# Nanobody binding to a Streptomyces cupredoxin domain

The surface this nanobody covers is a largely nonpolar patch of strands and adjoining loops that takes in the end of the target chain. The target is a cupredoxin domain-containing protein from Streptomyces, possibly just one domain of it.

Target sequence: MPDVSMANHAFAPAELPVLAGETVTWTNDEDGEPHTVTSDTGLWDSGVIEAGASFSRMFSAPGMFRYHCGIHPEMTGAILVT

Starting nanobody: EVQLVESGGGLVQAGGSLRLSCAASGFTVGTNHMGWYRQAPGKQRVVVASIFTNGTTLYPDSVKGRFTISRDNAKNTVYLQMNSLKPEDTAVYYCAKMDFRGGSLPKHWGQGTQVTVSS

Backbone model:
């Protein structure tokens, strides 16, 4: 079950390998801080994920999908889909 | 230039084992994402094992528990140990350097090695 934690203004892990067809879940584990999961190329945007909330997305095509937090642009990550 | 040479394929009875090797040159296997793919007649190439630079490995459910990818950085070689082989594993097996920057499929492939599993 591929998961990404959002805490300390970072995605953990920053690069997440998954199989095509898997669903990735981002959980905001940072008290008092909202985050987003925003595709660098405009393929998705979670909107605001409040503390303790989660966002999920299925990745069906192989490739590298970079993203960032729209509130904290230095927060970056990538999903590596095989 | 990047080269990949697969070997170790052959004919084996169902339930048997094979170990495939992929000798790489022109790049370092230990600092690249590497994968094994297979292509059955009339089908698309599909991934059956991946090893990432951090050591993470991934397997689709069809081979999980039966196939193991590994690497030997000193020999610049990637391996696929295939156990409990089934007739549906019959395919040409390809080693690939995975480069996610340029697209969804690897651009550098070997010639492949045939694996045939008889019932």
């Amino acid at each position: 079950m591929p998961d990404v934690s959002m805490a300390n203004h970072a995605f953990a892990p920053a690069e997440l390998p998954v199989l095509a067809g898997e669903t990735v879940t981002w959980t905001n584990d940072e008290d008092g801080e909202p985050h987003t999961v925003t595709s660098d190329t405009g393929l998705w945007d979670s909107g605001v994920i409040e503390a303790g909330a989660s966002f999920s997305r299925m990745f069906s095509a192989p490739g590298m999908f970079r993203y960032h937090c729209g509130i904290h642009p230095e927060m970056t990550g990538a999903i590596l889909v095989t | 230039e990047v080269q990949l040479v697969e070997s170790g394929g052959g004919l084996v009875q169902a339930g048997g084992s094979l170990r495939l090797s992929c000798a790489a040159s022109g790049f370092t296997v230990g600092t690249n994402h590497m994968g094994w793919y297979r292509q059955a007649p009339g089908k698309q190439r599909v991934v059956v094992a991946s090893i990432f630079t951090n050591g993470t490995t991934l397997y689709p459910d069809s081979v999980k528990g039966r196939f193991t990818i590994s690497r030997d950085n000193a020999k610049n070689t990637v391996y696929l140990q295939m156990n409990s082989l089934k007739p549906e594993d019959t395919a040409v097996y390809y080693c690939a350097k995975m480069d996610f920057r340029g697209g969804s499929l690897p651009k550098h492939w070997g010639q492949g090695t045939q694996v045939t599993v008889s019932s």

The target's strands supply P17, V18, G63, M64, F65, R66, L80 and V81, and its loops add L19, T41, P62 and T82. Numbering runs sequentially along each chain and follows no antibody scheme. Every structure and binding effect described here is computed, not measured.

## 1. P106D

P106D, in the binder's CDR3, is predicted to strengthen binding greatly. The starting nanobody cannot be placed reliably on the target, whereas this variant can. D106 makes no lasting contact, so the benefit may be indirect, perhaps from freeing a backbone that proline restrains. This variant becomes the parent sequence, on which further mutations are made.

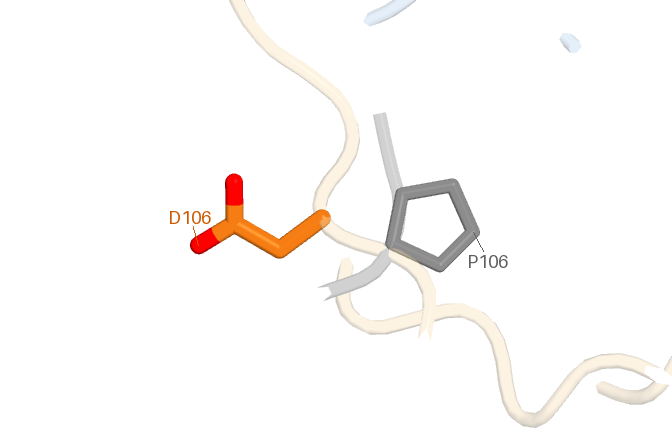
P106D, with no target residue near enough to draw; close-ups show old side chains in gray, new ones in orange and target residues in blue. Dashes in these pictures mark polar contacts in a single prediction; the text counts only contacts that most of the models share.

## 2. F52G, L58R and S104K

With F52G and L58R in CDR2 and S104K in CDR3, predicted binding is much weaker. In the parent sequence, F52 rests on target P17, L80 and T82, L58 covers target P17, V18 and L19, and S104 grazes target G63. The variant has no dependable placement. Removing a ring and putting charge on a nonpolar patch are both plausible causes.

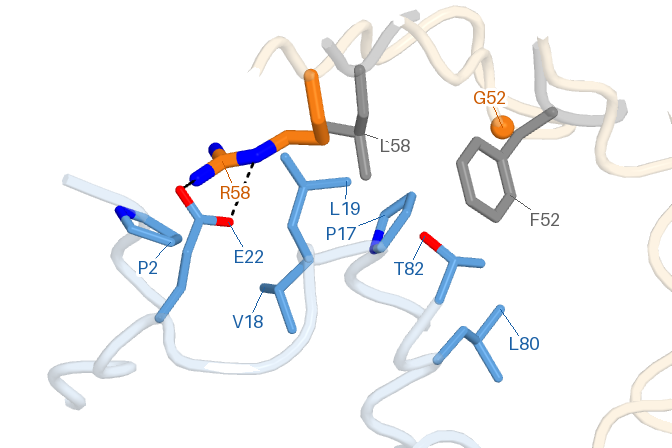
L58R and F52G, with target P17, V18, L19, L80 and T82.

## 3. L58E, G103E and L105I

L58E, G103E and L105I together come out far behind in the prediction. E58 loses target V18 and sits near target E22, a like charge. In CDR3, E103 gives up glycine's backbone hydrogen bond to target M64, which passes to binder G102; it instead hydrogen-bonds to target T41 and leans on F65. I105 keeps target P62 but loses T82. Any of these changes could contribute.

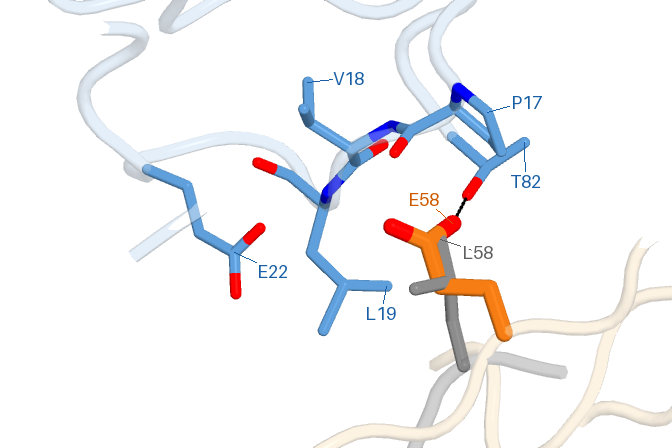
L58E, with target P17, V18, L19 and E22.

## 4. S104A

S104A leaves predicted binding about the same. Alanine, like serine, only brushes target G63, which suggests that the hydroxyl contributes little. The parent sequence keeps serine.

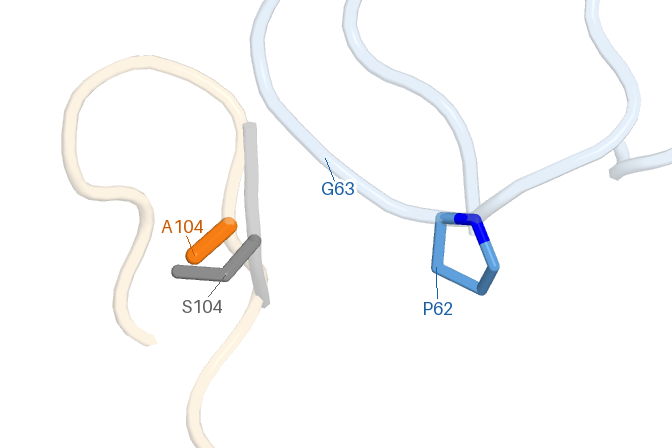
S104A, with target P62 and G63.

## 5. G103K

G103K is expected to hurt binding badly. Lysine lies against target T41, but the backbone hydrogen bond to target M64 disappears. Glycine can adopt backbone shapes that other residues resist, and this pairing may need one.

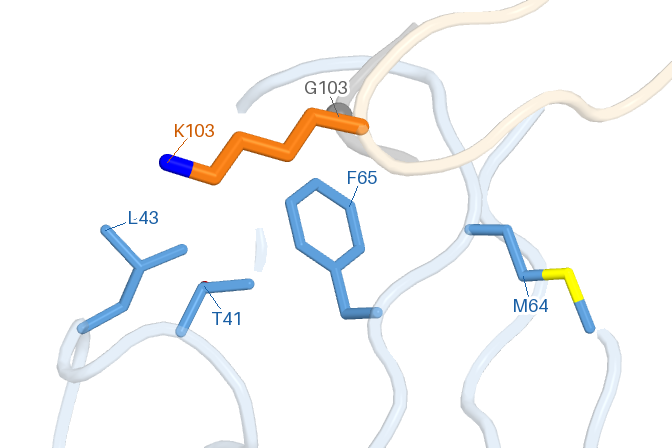
G103K, with target T41, L43, M64 and F65.

## 6. G103M

The G103M variant is predicted to bind worse. Methionine settles against target T41, L43 and F65, while the backbone bond to target M64 shifts to binder G102. These compensations may explain why the penalty is smaller than with lysine, but glycine stays.

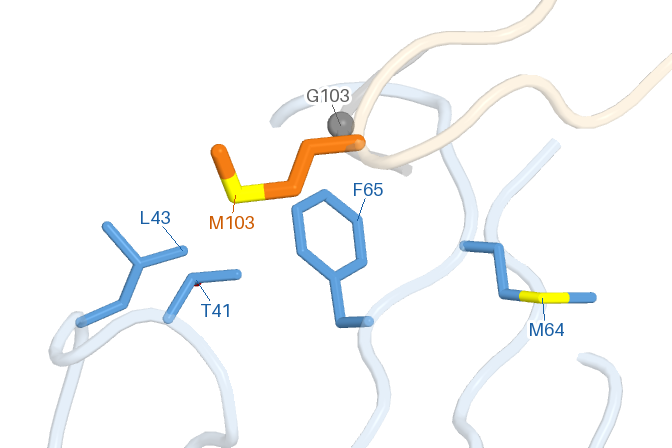
G103M, with target T41, L43, M64 and F65.

## 7. R101V

R101V, in CDR3, comes out level in the prediction. Neither residue holds a contact with the target, and binder F100 loses its contact with target V81 at no evident cost. The mutation is not carried forward.

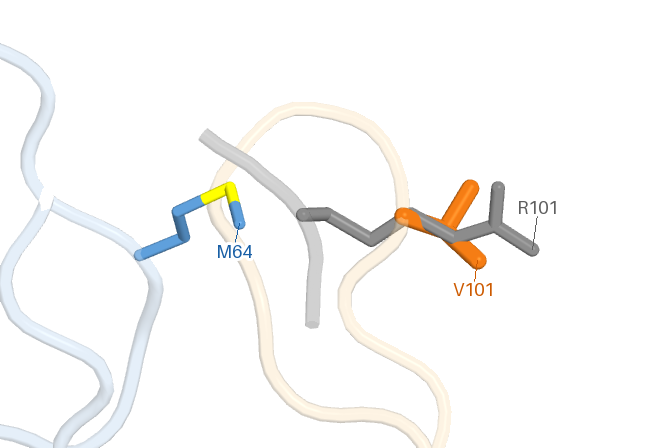
R101V, with target M64.

## 8. H33Y, L58I and F100I

Combining H33Y, L58I and F100I is predicted to weaken binding sharply, leaving no well-defined complex. In the parent sequence, H33 of CDR1 skims target L80, L58 covers target P17 to L19, and F100 of CDR3 spreads over target G63, M64, L80 and V81. Branched isoleucine may be a poor substitute for that broad ring, although the mutations cannot be judged separately.

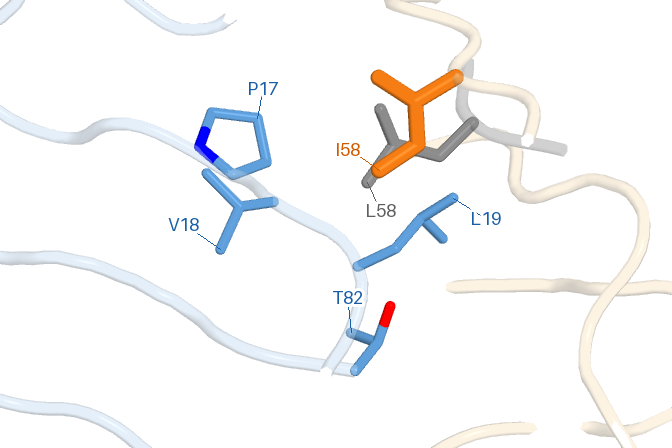
L58I, with target P17, V18, L19 and T82.

## 9. F52M, F100L and S104G

With F52M, F100L and S104G, predicted binding is weaker. M52 keeps phenylalanine's partners, L100 exchanges target M64 and V81 for T82, and G104 remains peripheral. Binder V47 gains contact with target L19 and binder S50 hydrogen-bonds to target T82, but binder G103 loses its backbone bond to target M64. The losses around M64 may outweigh the gains.

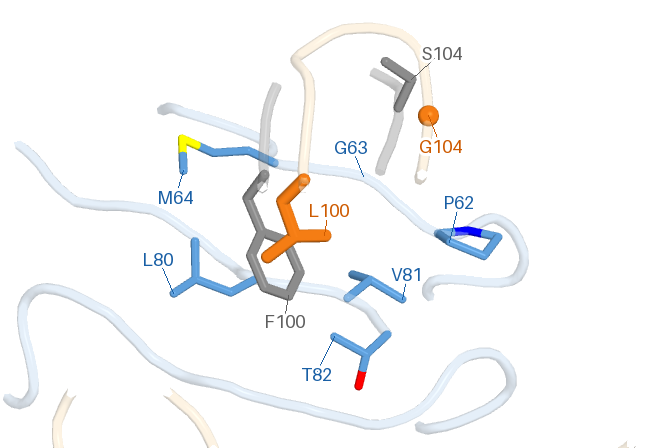
F100L and S104G, with target P62, G63, M64, L80, V81 and T82.

## 10. S50R

S50R, in CDR2, falls far behind in the prediction. The small serine just reaches target T82, and with arginine the nanobody finds no reliable position. There is probably too little room here for a long, charged side chain.

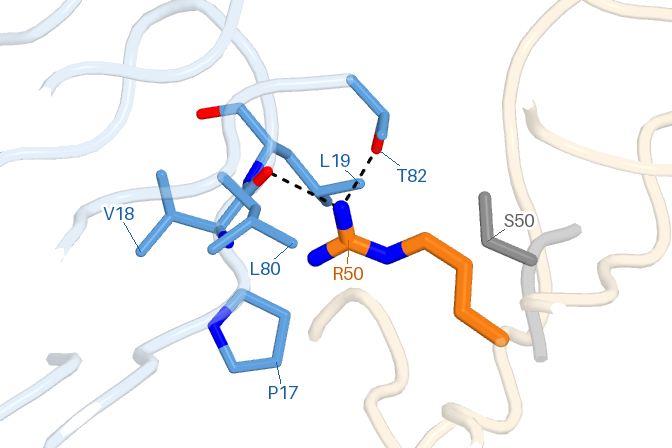
S50R, with target P17, V18, L19, L80 and T82.

## 11. S104M

S104M makes no appreciable difference to predicted binding. Methionine extends serine's light touch on target G63 to P62 and M64, while target T82 changes partner from binder L105 to F100. The extra length seems to buy little, and the parent sequence still carries only P106D.

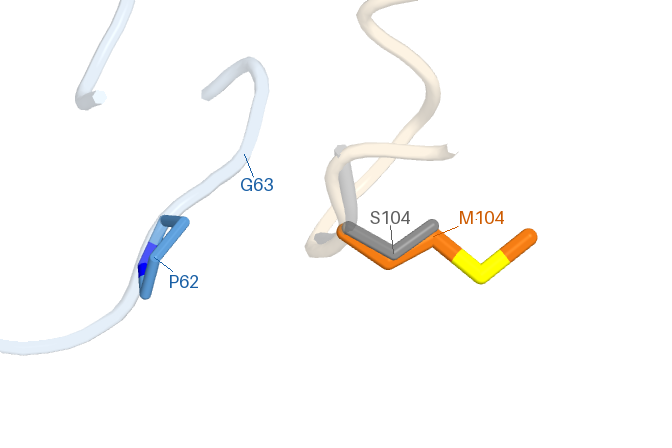
S104M, with target P62 and G63.

## 12. L58N, R101Y and S104R

The variant with L58N, R101Y and S104R is predicted to bind better. Y101 forms a backbone hydrogen bond with target M64 that arginine lacks, and binder V47 and F100 both gain contact with target T82. N58 loosens leucine's hold on target P17 to L19, and R104 only grazes target P62 to M64. The added backbone pairing may drive the gain, but no mutation is isolated. All three enter the parent sequence.

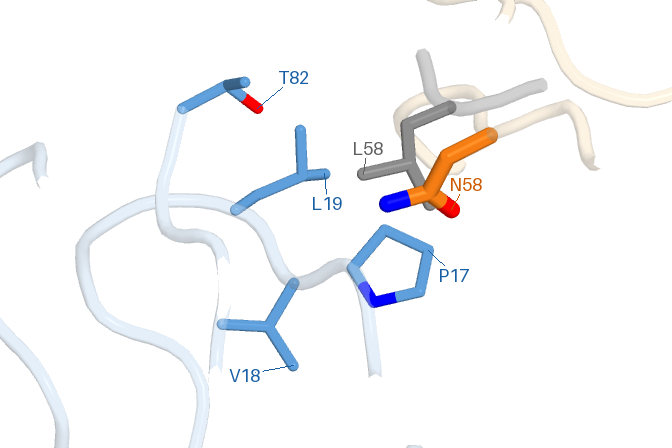
L58N, with target P17, V18, L19 and T82.

## 13. L105W

L105W is expected to hurt binding severely. Leucine fits against target P62 and T82, whereas the tryptophan variant cannot be placed with confidence. Both side chains are hydrophobic, so bulk or shape is the likely problem.

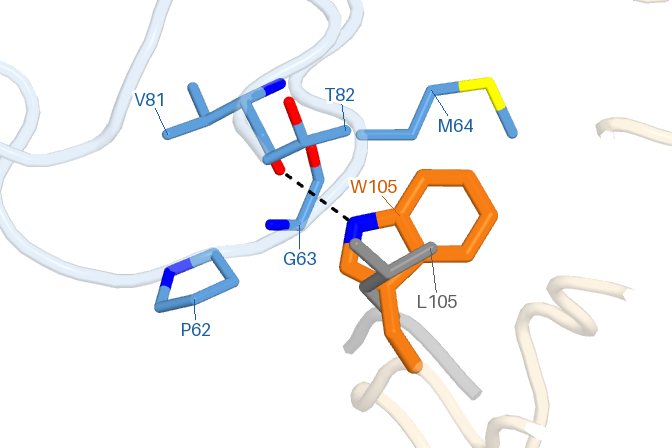
L105W, with target P62, G63, M64, V81 and T82.

## 14. S50T, T56D and L105E

S50T, T56D and L105E make predicted binding far weaker, and no trustworthy complex emerges. In the parent sequence, S50 and T56 of CDR2 lightly touch target T82 and P17, respectively. Replacing leucine with a charge beside target P62 and T82 is a likely cost, though the CDR2 mutations may share the blame.

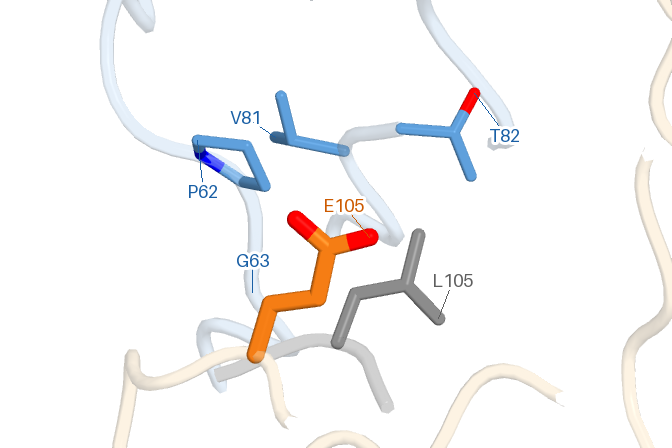
L105E, with target P62, G63, V81 and T82.

## 15. G102E

G102E, in CDR3, comes out ahead in the prediction. Glycine merely brushes target M64. Glutamate lies against target T41, hydrogen-bonds to the backbone of target R66 and forms a salt bridge with its side chain. A carboxylate appears well matched to this positively charged part of the site, and E102 joins the parent sequence.

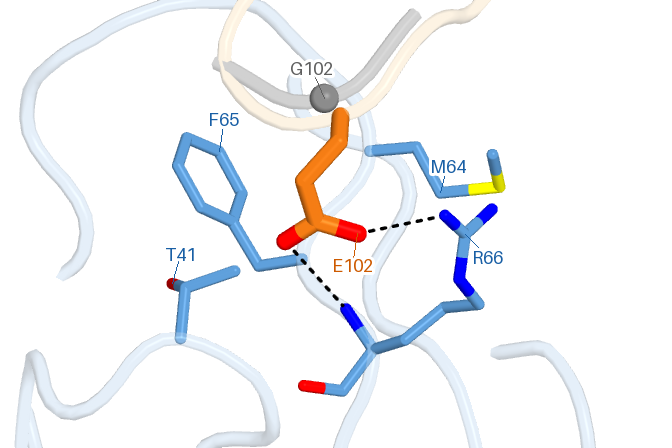
G102E, with target T41, M64, F65 and R66.

## 16. H33D, Y101F and E102W

Together, H33D, Y101F and E102W are predicted to weaken binding greatly. D33 loses histidine's faint contact with target L80, while F101 preserves the backbone bond to target M64. W102 rests on target T41 and R66 without glutamate's hydrogen bond or salt bridge, which probably accounts for part of the drop.

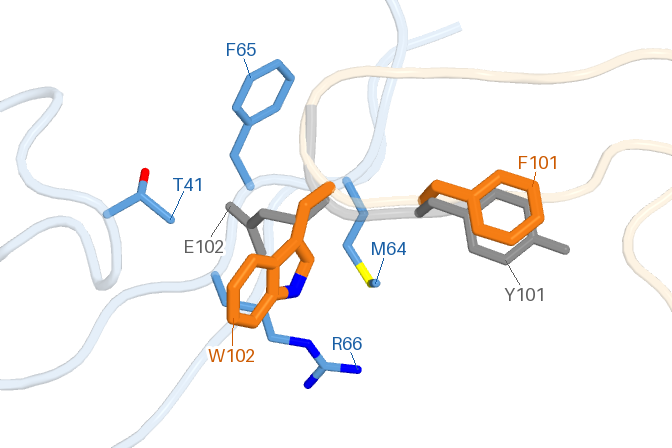
E102W and Y101F, with target T41, M64, F65 and R66.

## 17. E102Y

With E102Y alone, predicted binding is weaker. Tyrosine contacts target T41 and R66 and hydrogen-bonds to R66, but cannot replace the salt bridge. This suggests that the charge itself matters, and glutamate is retained.

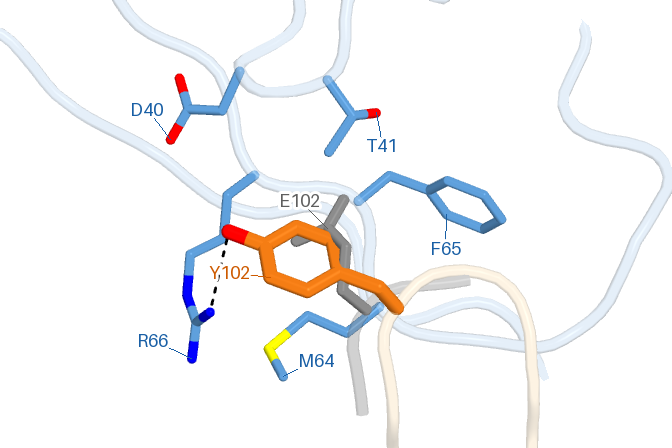
E102Y, with target D40, T41, M64, F65 and R66.

## What this target wants from a binder

The best design is variant 15, which carries L58N, R101Y, G102E, S104R and P106D and is predicted to bind far better than the start.

Final nanobody: EVQLVESGGGLVQAGGSLRLSCAASGFTVGTNHMGWYRQAPGKQRVVVASIFTNGTTNYPDSVKGRFTISRDNAKNTVYLQMNSLKPEDTAVYYCAKMDFYEGRLDKHWGQGTQVTVSS

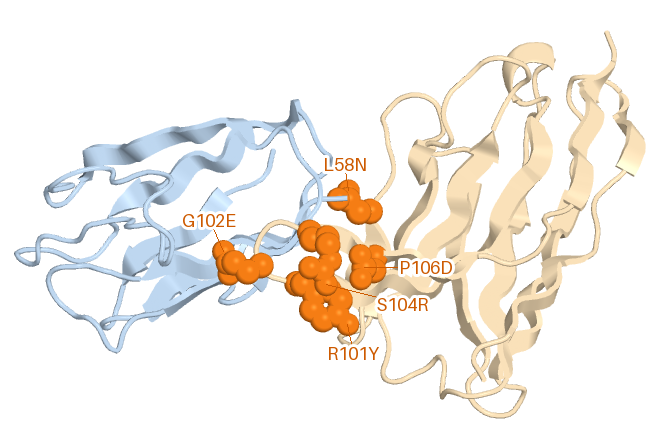
The final complex, with the target in pale blue, the binder in pale orange and side chains that differ from the start as orange spheres.

The predictions favor a CDR3 that pairs its backbone with target M64 through binder positions 101 and 103. Glycine outperforms every replacement tried at 103, and either tyrosine or phenylalanine supports the bond at 101. Between them, glutamate at 102 complements target R66. Aspartate is strongly preferred to proline at 106, apparently for indirect reasons.

Nonpolar contacts carry the rest of the modelled interface. Binder F100 covers target G63, M64, L80 and T82, binder F52 meets target P17 and L80, and binder L105 fits against target P62 and T82. Binder V47 and M98 also meet target T82, and framework P60 rests on target L19. The predictions favor leucine at 105 and phenylalanine at 52 and 100, although the evidence for the rings comes only from combined mutations.

Binder position 104 tolerates varied side chains. The changes to avoid, as far as the predictions show, are arginine at 50, any side chain at 103, an aromatic in place of glutamate at 102, extra bulk at 105 and, less certainly, charge at 58 or 105.